# A minibinder against the β-sheet of a SmpA/OmlA domain protein

The surface covered by this binder was the edge and face of a β-sheet, where hydrophobic side chains lay among arginines, an aspartate and a serine. It belonged to a lipoprotein SmpA/OmlA domain-containing protein from Betaproteobacteria.

Target sequence: MMRLPIVIAAALLASACTPMSTLPPGSPEAQARSALGTPAAEYDNPDGTRQLVYPRGPLGTETYMVFLKGGTVQRVDQVLTDGNFSLIQSGVTTGDQVRRMIGPPYRVVRFENLKQYAWDYRFRDTWGYLAIFSVMVDDRGVVANKVIARIESSRDGGLNR

Starting sequence of the 84-residue binder: MIKYKLIQDGNKLILKSEDNEYSFKTPVKAKGKGTVEIDPDKNKTTVTDEKGKVLFEILDEFGDIPPIDPEHIYIQFIQFLKNQ

Modelled complex:
Amino acid sequence: MMRLPIVIAAALLASACTPMSTLPPGSPEAQARSALGTPAAEYDNPDGTRQLVYPRGPLGTETYMVFLKGGTVQRVDQVLTDGNFSLIQSGVTTGDQVRRMIGPPYRVVRFENLKQYAWDYRFRDTWGYLAIFSVMVDDRGVVANKVIARIESSRDGGLNR
Amino acid sequence: MIKYKLIQDGNKLILKSEDNEYSFKTPVKAKGKGTVEIDPDKNKTTVTDEKGKVLFEILDEFGDIPPIDPEHIYIQFIQFLKNQ
């Protein structure tokens, strides 16, 4: 049983790093701000809920959203997921709704030939691969399309040269 | 201003500067040339064809732009081709 102390320590450290594990429902808003810092965005919703947005991860592949009501945390979600992307409806969902669902894009691409913007999000898919989710937004601010493209290395002979 | 040549040659897309080269496998054969121009002062990347027509522009809203993001450029170039 020579590995027991190492296994216990590793498991505890992994659990302590997740915002969802440190901010259970009922946590005060001040605790969220103390633990996560200044949010990149804040949204006030008509139903009285509020959202604090925290982009995280070394490649920007995670975005945590803290949902608040009455000054307390209702939940914390990692919002860059296939499930959330599937809720975006072409012809119906607006860019403002996209920001409230999955946060701000990390890059915006203008395609003048389409009269559209691509709102790009880096994420890891359910298999752990890096990918870009692109939300195509037209000049009316309505989602026109959505695309997922997996990032694969195809560099000749190794690393960047 | 940072510049790369954009080259399509068969099933390859190549981004090439004096110091760096990136190569990607493309799903369709094509032949063509263009330019990628990165303006760090404006947080903007412009991709143009051989005739100087702007194909697409990348706006970085977060401010920490690496000198180039070749995988992102490749993915958006493929997006452009599919929607011509």
């Amino acid at each position: 049983m020579m590995r027991l102390p190492i296994v216990i320590a590793a498991a505890l450290l992994a659990s302590a790093c997740t915002p969802m594990s440190t901010l259970p429902p009922g946590s005060p808003e001040a605790q969220a701000r103390s633990a996560l810092g200044t949010p990149a965005a804040e949204y006030d919703n008509p139903d009285g809920t509020r959202q604090l947005v925290y982009p995280r991860g070394p490649l920007g592949t995670e975005t945590y959203m803290v949902f608040l009501k009455g000054g307390t945390v209702q939940r914390v979600d990692q919002v860059l997921t296939d499930g959330n992307f599937s809720l975006i409806q072409s012809g119906v969902t607006t860019g403002d709704q996209v920001r409230r669902m999955i946060g701000p894009p990390y890059r915006v691409v203008r395609f003048e030939n389409l009269k559209q913007y691509a709102w790009d999000y880096r994420f890891r898919d359910t298999w752990g691969y890096l990918a870009i989710f692109s939300v195509m937004v037209d000049d009316r601010g309505v989602v026109a399309n959505k695309v997922i493209a997996r990032i694969e290395s195809s560099r000749d002979g190794g690393l960047n040269r | 201003m940072i510049k790369y040549k954009l080259i399509q040659d068969g099933n390859k897309l190549i981004l090439k500067s004096e110091d760096n080269e990136y190569s990607f496998k493309t799903p369709v054969k094509a032949k063509g040339k263009g330019t990628v121009e990165i303006d760090p002062d404006k947080n903007k990347t412009t991709v143009t064809d051989e005739k100087g027509k702007v194909l697409f522009e990348i706006l970085d809203e977060f401010g920490d732009i690496p000198p180039i993001d070749p995988e992102h450029i490749y993915i958006q170039f493929i997006q452009f081709l599919k929607n011509q």

All structures and binding outcomes described here were predicted by computer, not measured.

In the starting model, binder residues 56 to 60 formed a strand that paired with the backbone of target Val108 and Arg110. The following loop passed target Tyr106 and Arg107, and a binder helix crossed the sheet from target Ile151 to Phe111 and Leu114. Each mutant was compared with the parent sequence, meaning the best design at that point.

## 1. Phe80Met

Changing Phe80 to methionine in the binder helix made the modelled interaction much weaker. The ring had rested against target Phe111 and Asn113, whereas methionine reached only Phe111, and the salt bridge from binder Glu71 to target Arg155 also disappeared. A flexible thioether was probably a poor substitute for a broad aromatic face, and Phe80 was retained.

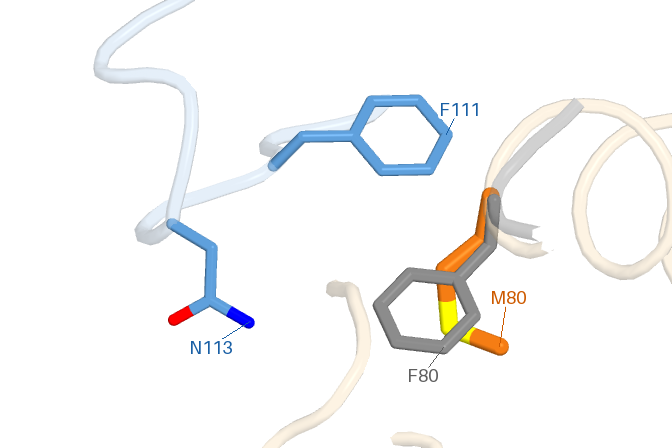
Phe80Met beside target Phe111 and Asn113, with the old side chain in gray, the new one in orange and target residues in blue. Here and below, any dashes link polar atoms that lie close in one sampled model; the text goes by what most predictions agree on, which may be fewer bonds.

## 2. Gln76Tyr

The helix mutant Gln76Tyr came out far behind in the prediction and was discarded. Glutamine had lain against target Val109 and Phe111 while hydrogen bonding to Asp120 and Ser134. Tyrosine still bonded to Asp120 but left Phe111 and Ser134 for Arg107, and the binder shifted, losing salt bridges to target Arg99 and Arg107. The ring may have been too large for the site.

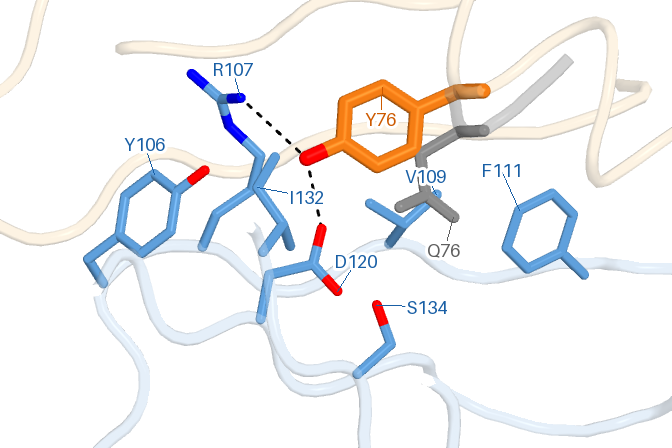
Gln76Tyr with target Arg107, Val109, Phe111, Asp120 and Ser134.

## 3. Asp69Glu

With Asp69Glu, in the loop before the binder helix, predicted binding was greatly reduced. Aspartate had formed salt bridges with target Arg107 and Arg122, but the mutant could not be placed reliably on the target. Since the charge was conserved, the exact reach of the carboxylate or its effect on loop shape probably mattered. Asp69 stayed.

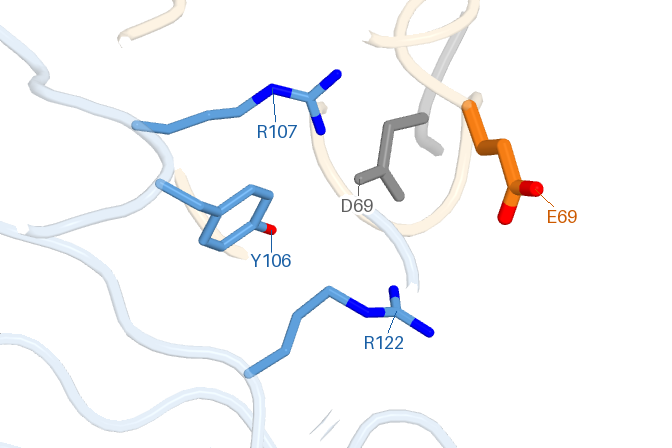
Asp69Glu with target Tyr106, Arg107 and Arg122.

## 4. His72Phe

Replacing His72 of the helix with phenylalanine weakened the modelled interaction, so the change was dropped. Histidine had touched target Arg107 and Ile132 and hydrogen bonded to Asp120. Phenylalanine spread further, onto target Tyr106 and Val109, but offered the carboxylate no donor, and binder Gln76 lost its bond to target Ser134. The added packing apparently did not repay the lost polar contacts.

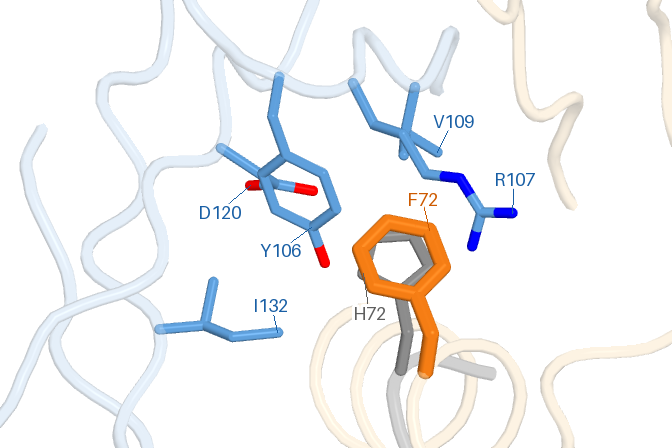
His72Phe among target Tyr106, Arg107, Val109, Asp120 and Ile132.

## 5. Asn20Gln

The loop change Asn20Gln left predicted binding essentially unchanged and was not adopted. Asparagine had leaned on Arg161, the target's terminal residue, while glutamine found no lasting partner. The backbone bond from binder Glu21 to Arg161 went too, suggesting that contacts with this tip of the target contributed little.

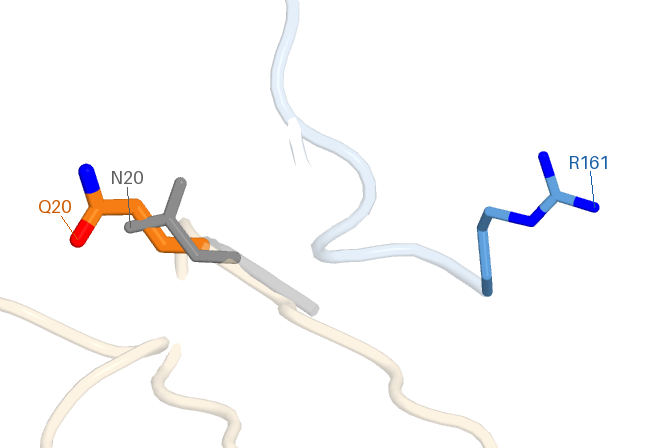
Asn20Gln with target Arg161.

## 6. Leu59Phe

Leu59Phe, in the binder's pairing strand, improved predicted binding, and this mutant became the parent sequence. Both residues met the target through the same backbone hydrogen bond to Val108. Nearby, binder Glu61 settled against target Pro105, Tyr106 and Arg107, although salt bridges to target Arg99 and Arg155 and the bond to Ser134 were lost. The ring may have acted indirectly, by adjusting how the strand and loop sat.

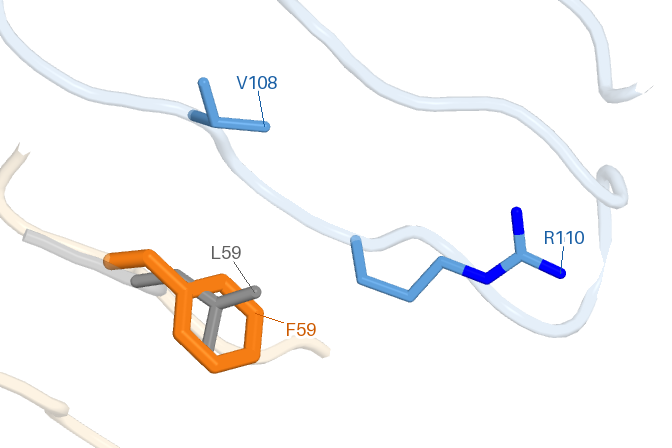
Leu59Phe with target Val108 and Arg110.

## 7. Phe62Tyr

Phe62Tyr finished about level with the new parent sequence in the prediction and was not kept. This binder loop residue had contacted target Pro55 and Tyr106, and tyrosine extended the contact to target Gly57 and Pro58. Binder Asp60 also gained a salt bridge to target Arg107, but these additions brought no evident benefit.

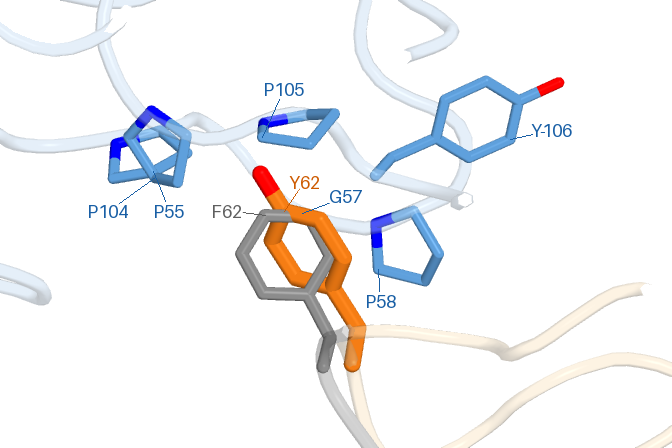
Phe62Tyr with target Pro55, Gly57, Pro58 and Tyr106.

## 8. Tyr74Val

When Tyr74 of the helix became valine, predicted binding was reduced. Neither side chain held a persistent contact with the target, and the small rearrangements around target Arg107 and Arg122 did not explain the result. Valine, being β-branched, may have supported the helix less well. Tyrosine was retained.

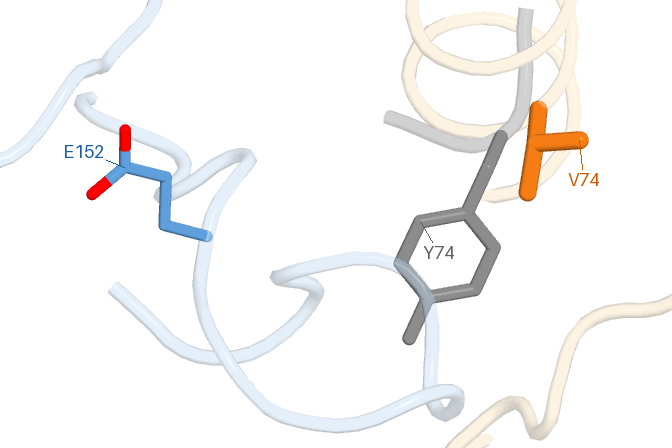
Tyr74Val with target Glu152.

## 9. Glu71Lys

The charge reversal Glu71Lys came out behind in the prediction and was set aside. Glutamate, early in the binder helix, had rested on target Ile151 and accepted a hydrogen bond from the backbone of Ser154. Lysine preserved the packing but could not accept that bond, a plausible source of the loss.

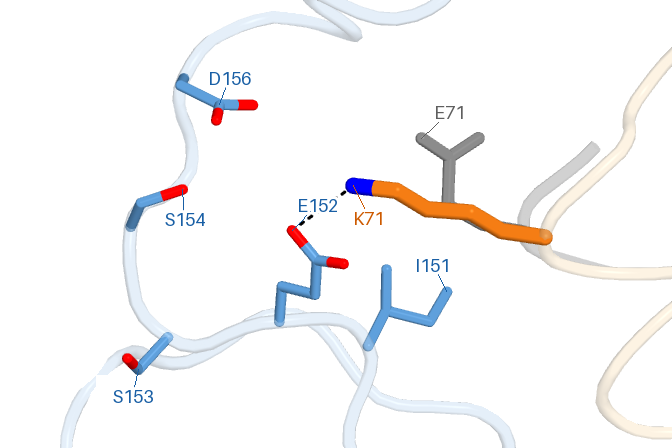
Glu71Lys with target Ile151, Glu152, Ser153, Ser154 and Asp156.

## 10. Phe62Arg

Putting arginine in place of binder Phe62 made no appreciable difference to the modelled interaction, and the parent sequence stood. Arginine lay against target Pro55 and Tyr106 as the ring had, while binder Glu61 exchanged its packing on target Tyr106 and Arg107 for a salt bridge with Arg99. The position seemed to accept various large side chains with a flat group.

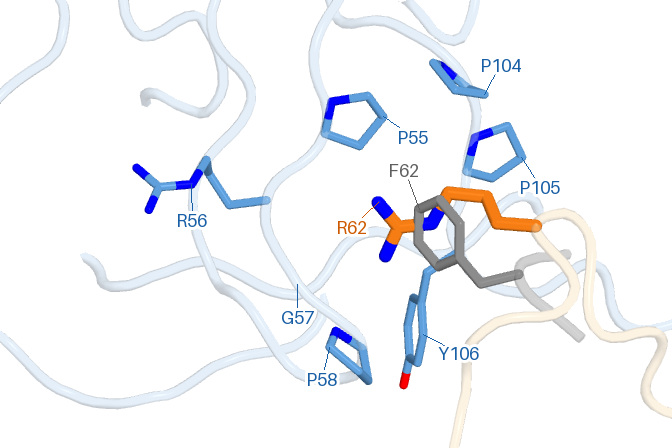
Phe62Arg with target Pro55, Arg56, Pro104, Pro105 and Tyr106.

## 11. Asp60Gly

Asp60Gly, at the end of the pairing strand, sharply reduced predicted binding and was rejected. Both residues only grazed target Tyr106 and Arg107, yet the binder moved. Its Glu61 lost packing against those same residues, and its Ile75 left target Ile151. The backbone freedom of glycine may have loosened a junction that aspartate helped to shape.

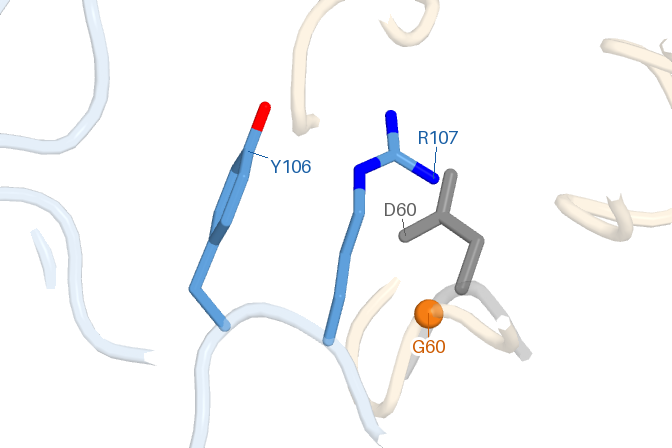
Asp60Gly with target Tyr106 and Arg107.

## 12. Glu71Asp

Shortening binder Glu71 to aspartate left the modelled interaction far weaker, and glutamate stayed. No dependable arrangement of the complex emerged, so the fate of the contacts with target Ile151 and Ser154 was unknown. Taken with the lysine mutant, the result suggested that the position needed both the length and the acceptor group of glutamate.

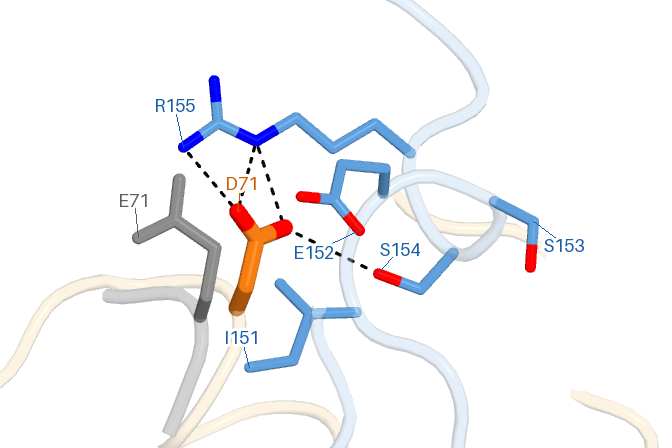
Glu71Asp with target Ile151, Ser154 and Arg155.

## 13. His72Gln

His72Gln fell far behind the parent sequence in the prediction and was discarded. Glutamine hydrogen bonded to target Arg107 but gave up histidine's bond to Asp120 and its packing on Arg107 and Ile132. Binder Asp69 also lost its salt bridge to Arg107. Polarity alone appeared unable to replace the imidazole ring.

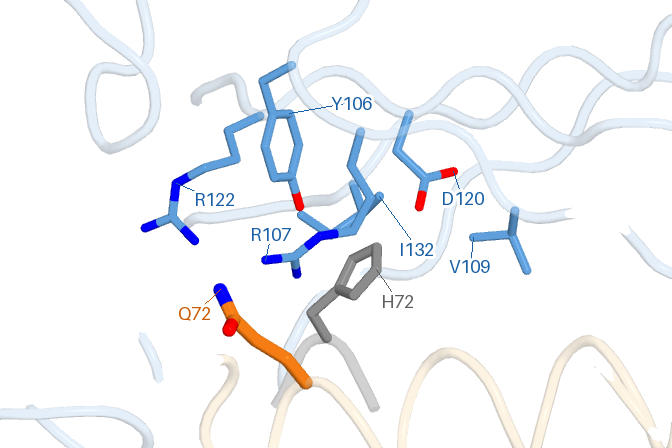
His72Gln with target Arg107, Asp120, Arg122 and Ile132.

## 14. His72Phe with Phe59 present

His72Phe, now made in the parent sequence carrying Phe59, greatly reduced predicted binding. As before, the phenyl ring added contacts with target Tyr106 and Val109 and sat against Asp120 without a hydrogen bond. Every replacement of His72 had removed that bond and drawn binder Ile75 away from target Ala149, so histidine, which was retained, probably helped to seat the helix.

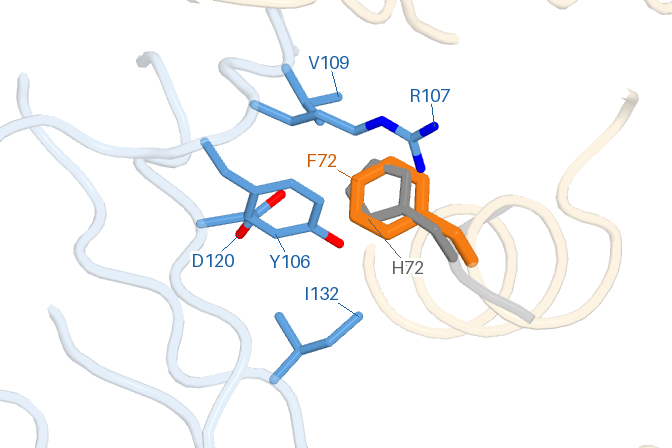
His72Phe with target Tyr106, Arg107, Val109, Asp120 and Ile132.

## 15. Gln84Met

At the binder's C-terminus, Gln84Met made the modelled interaction much weaker and was not carried forward. Either residue merely brushed target Asn113. Elsewhere, binder Asp60 and His72 gained polar contacts with target Arg107, while binder Glu61 lost its packing there. The contacts did not account for so large an effect.

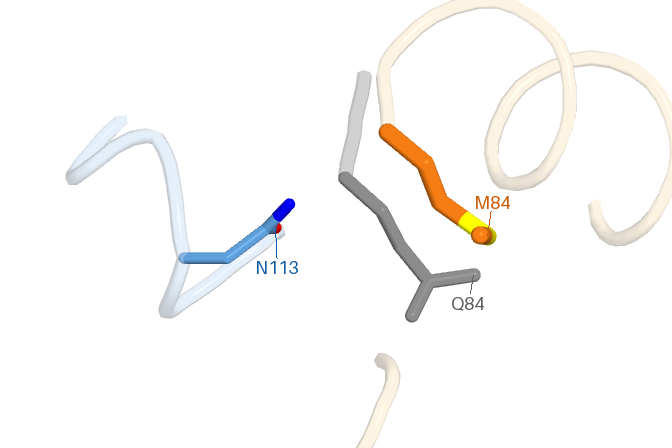
Gln84Met with target Asn113.

## 16. Asp60Leu

With leucine in place of binder Asp60, predicted binding fell steeply, and the change was dropped. Aspartate had made only glancing contact with target Tyr106 and Arg107, and the mutant's placement was too uncertain to interpret. As glycine had also fared badly, a short acidic side chain may have mattered for local conformation or for attraction to Arg107.

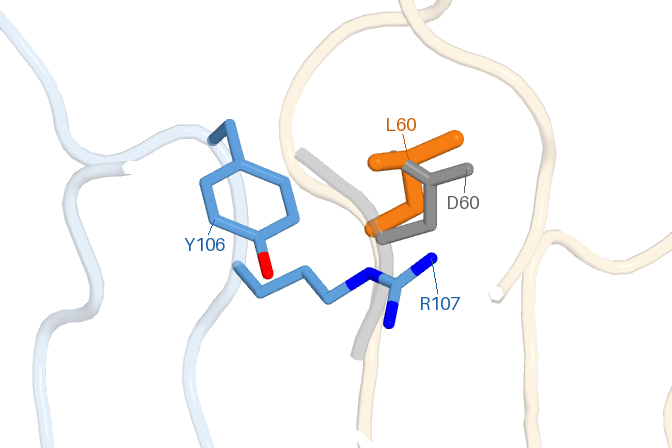
Asp60Leu with target Tyr106 and Arg107.

## 17. Lys82Pro

Lys82Pro came out far behind in the prediction, leaving the parent sequence as it was. The binder's lysine had no sustained contact with the target, and the mutant gave no trustworthy model of the complex. Proline lacks the amide hydrogen used in helical bonding, so it probably distorted the turn carrying binder Phe80 and Asn83.

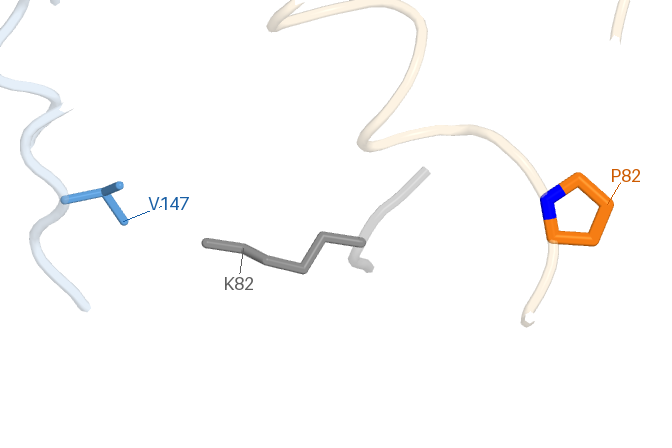
Lys82Pro, laid onto the pose of the parent sequence, with target Val147.

## 18. Glu61Gln

The loop change Glu61Gln strengthened the modelled interaction and was kept. Like glutamate, glutamine lay along target Pro105, Tyr106, Arg107 and Val108 and made a backbone hydrogen bond with Tyr106. The neighbouring binder Asp60 gained a salt bridge to target Arg107. Removing an adjacent negative charge may have favored this pairing, although the same bridge had appeared in mutants that fared no better than their parent.

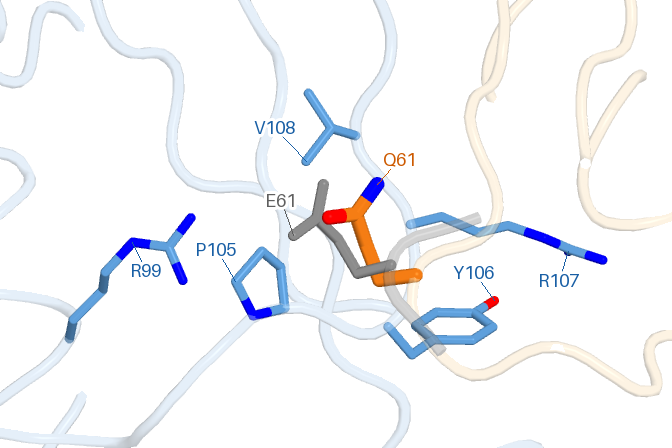
Glu61Gln with target Arg99, Pro105, Tyr106, Arg107 and Val108.

## The resulting design and the target's preferences

The best design carried Leu59Phe and Glu61Gln. Its complex was modelled with confidence, and its predicted binding was greatly improved over the start.

Final sequence: MIKYKLIQDGNKLILKSEDNEYSFKTPVKAKGKGTVEIDPDKNKTTVTDEKGKVLFEIFDQFGDIPPIDPEHIYIQFIQFLKNQ

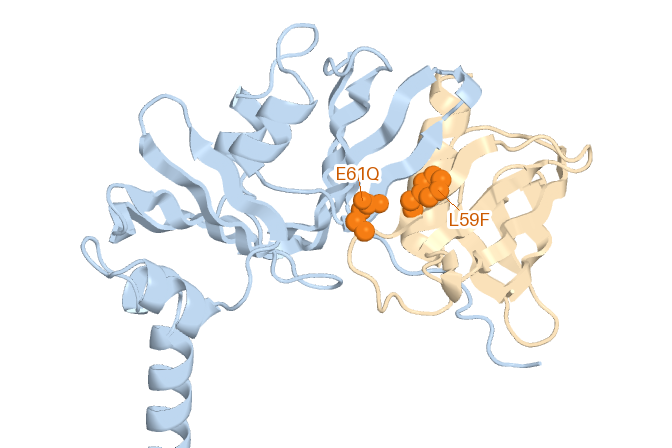
The whole final complex, with the target in pale blue, the binder in pale orange and the changed side chains, Phe59 and Gln61, as orange spheres.

Along the sheet edge, the predictions favored backbone pairing from binder positions 57, 59 and 61 to target Arg110, Val108 and Tyr106. Phenylalanine was preferred to leucine at 59, and a neutral amide to a carboxylate at 61. Aspartates at binder positions 60 and 69 suited target Arg107, while position 62 accepted phenylalanine, tyrosine or arginine.

On the binder helix, they favored glutamate at 71 beside target Ile151, histidine at 72 and glutamine at 76 as hydrogen-bond partners for target Asp120, and an aromatic ring at 80 against target Phe111. They disfavored larger rings beside Asp120, altered acid length at 69 or 71, lysine at 71, and glycine or leucine at 60. Even where direct contact was scant, the predictions argued for keeping binder Tyr74, Lys82 and Gln84, and for avoiding residues likely to disturb the helix.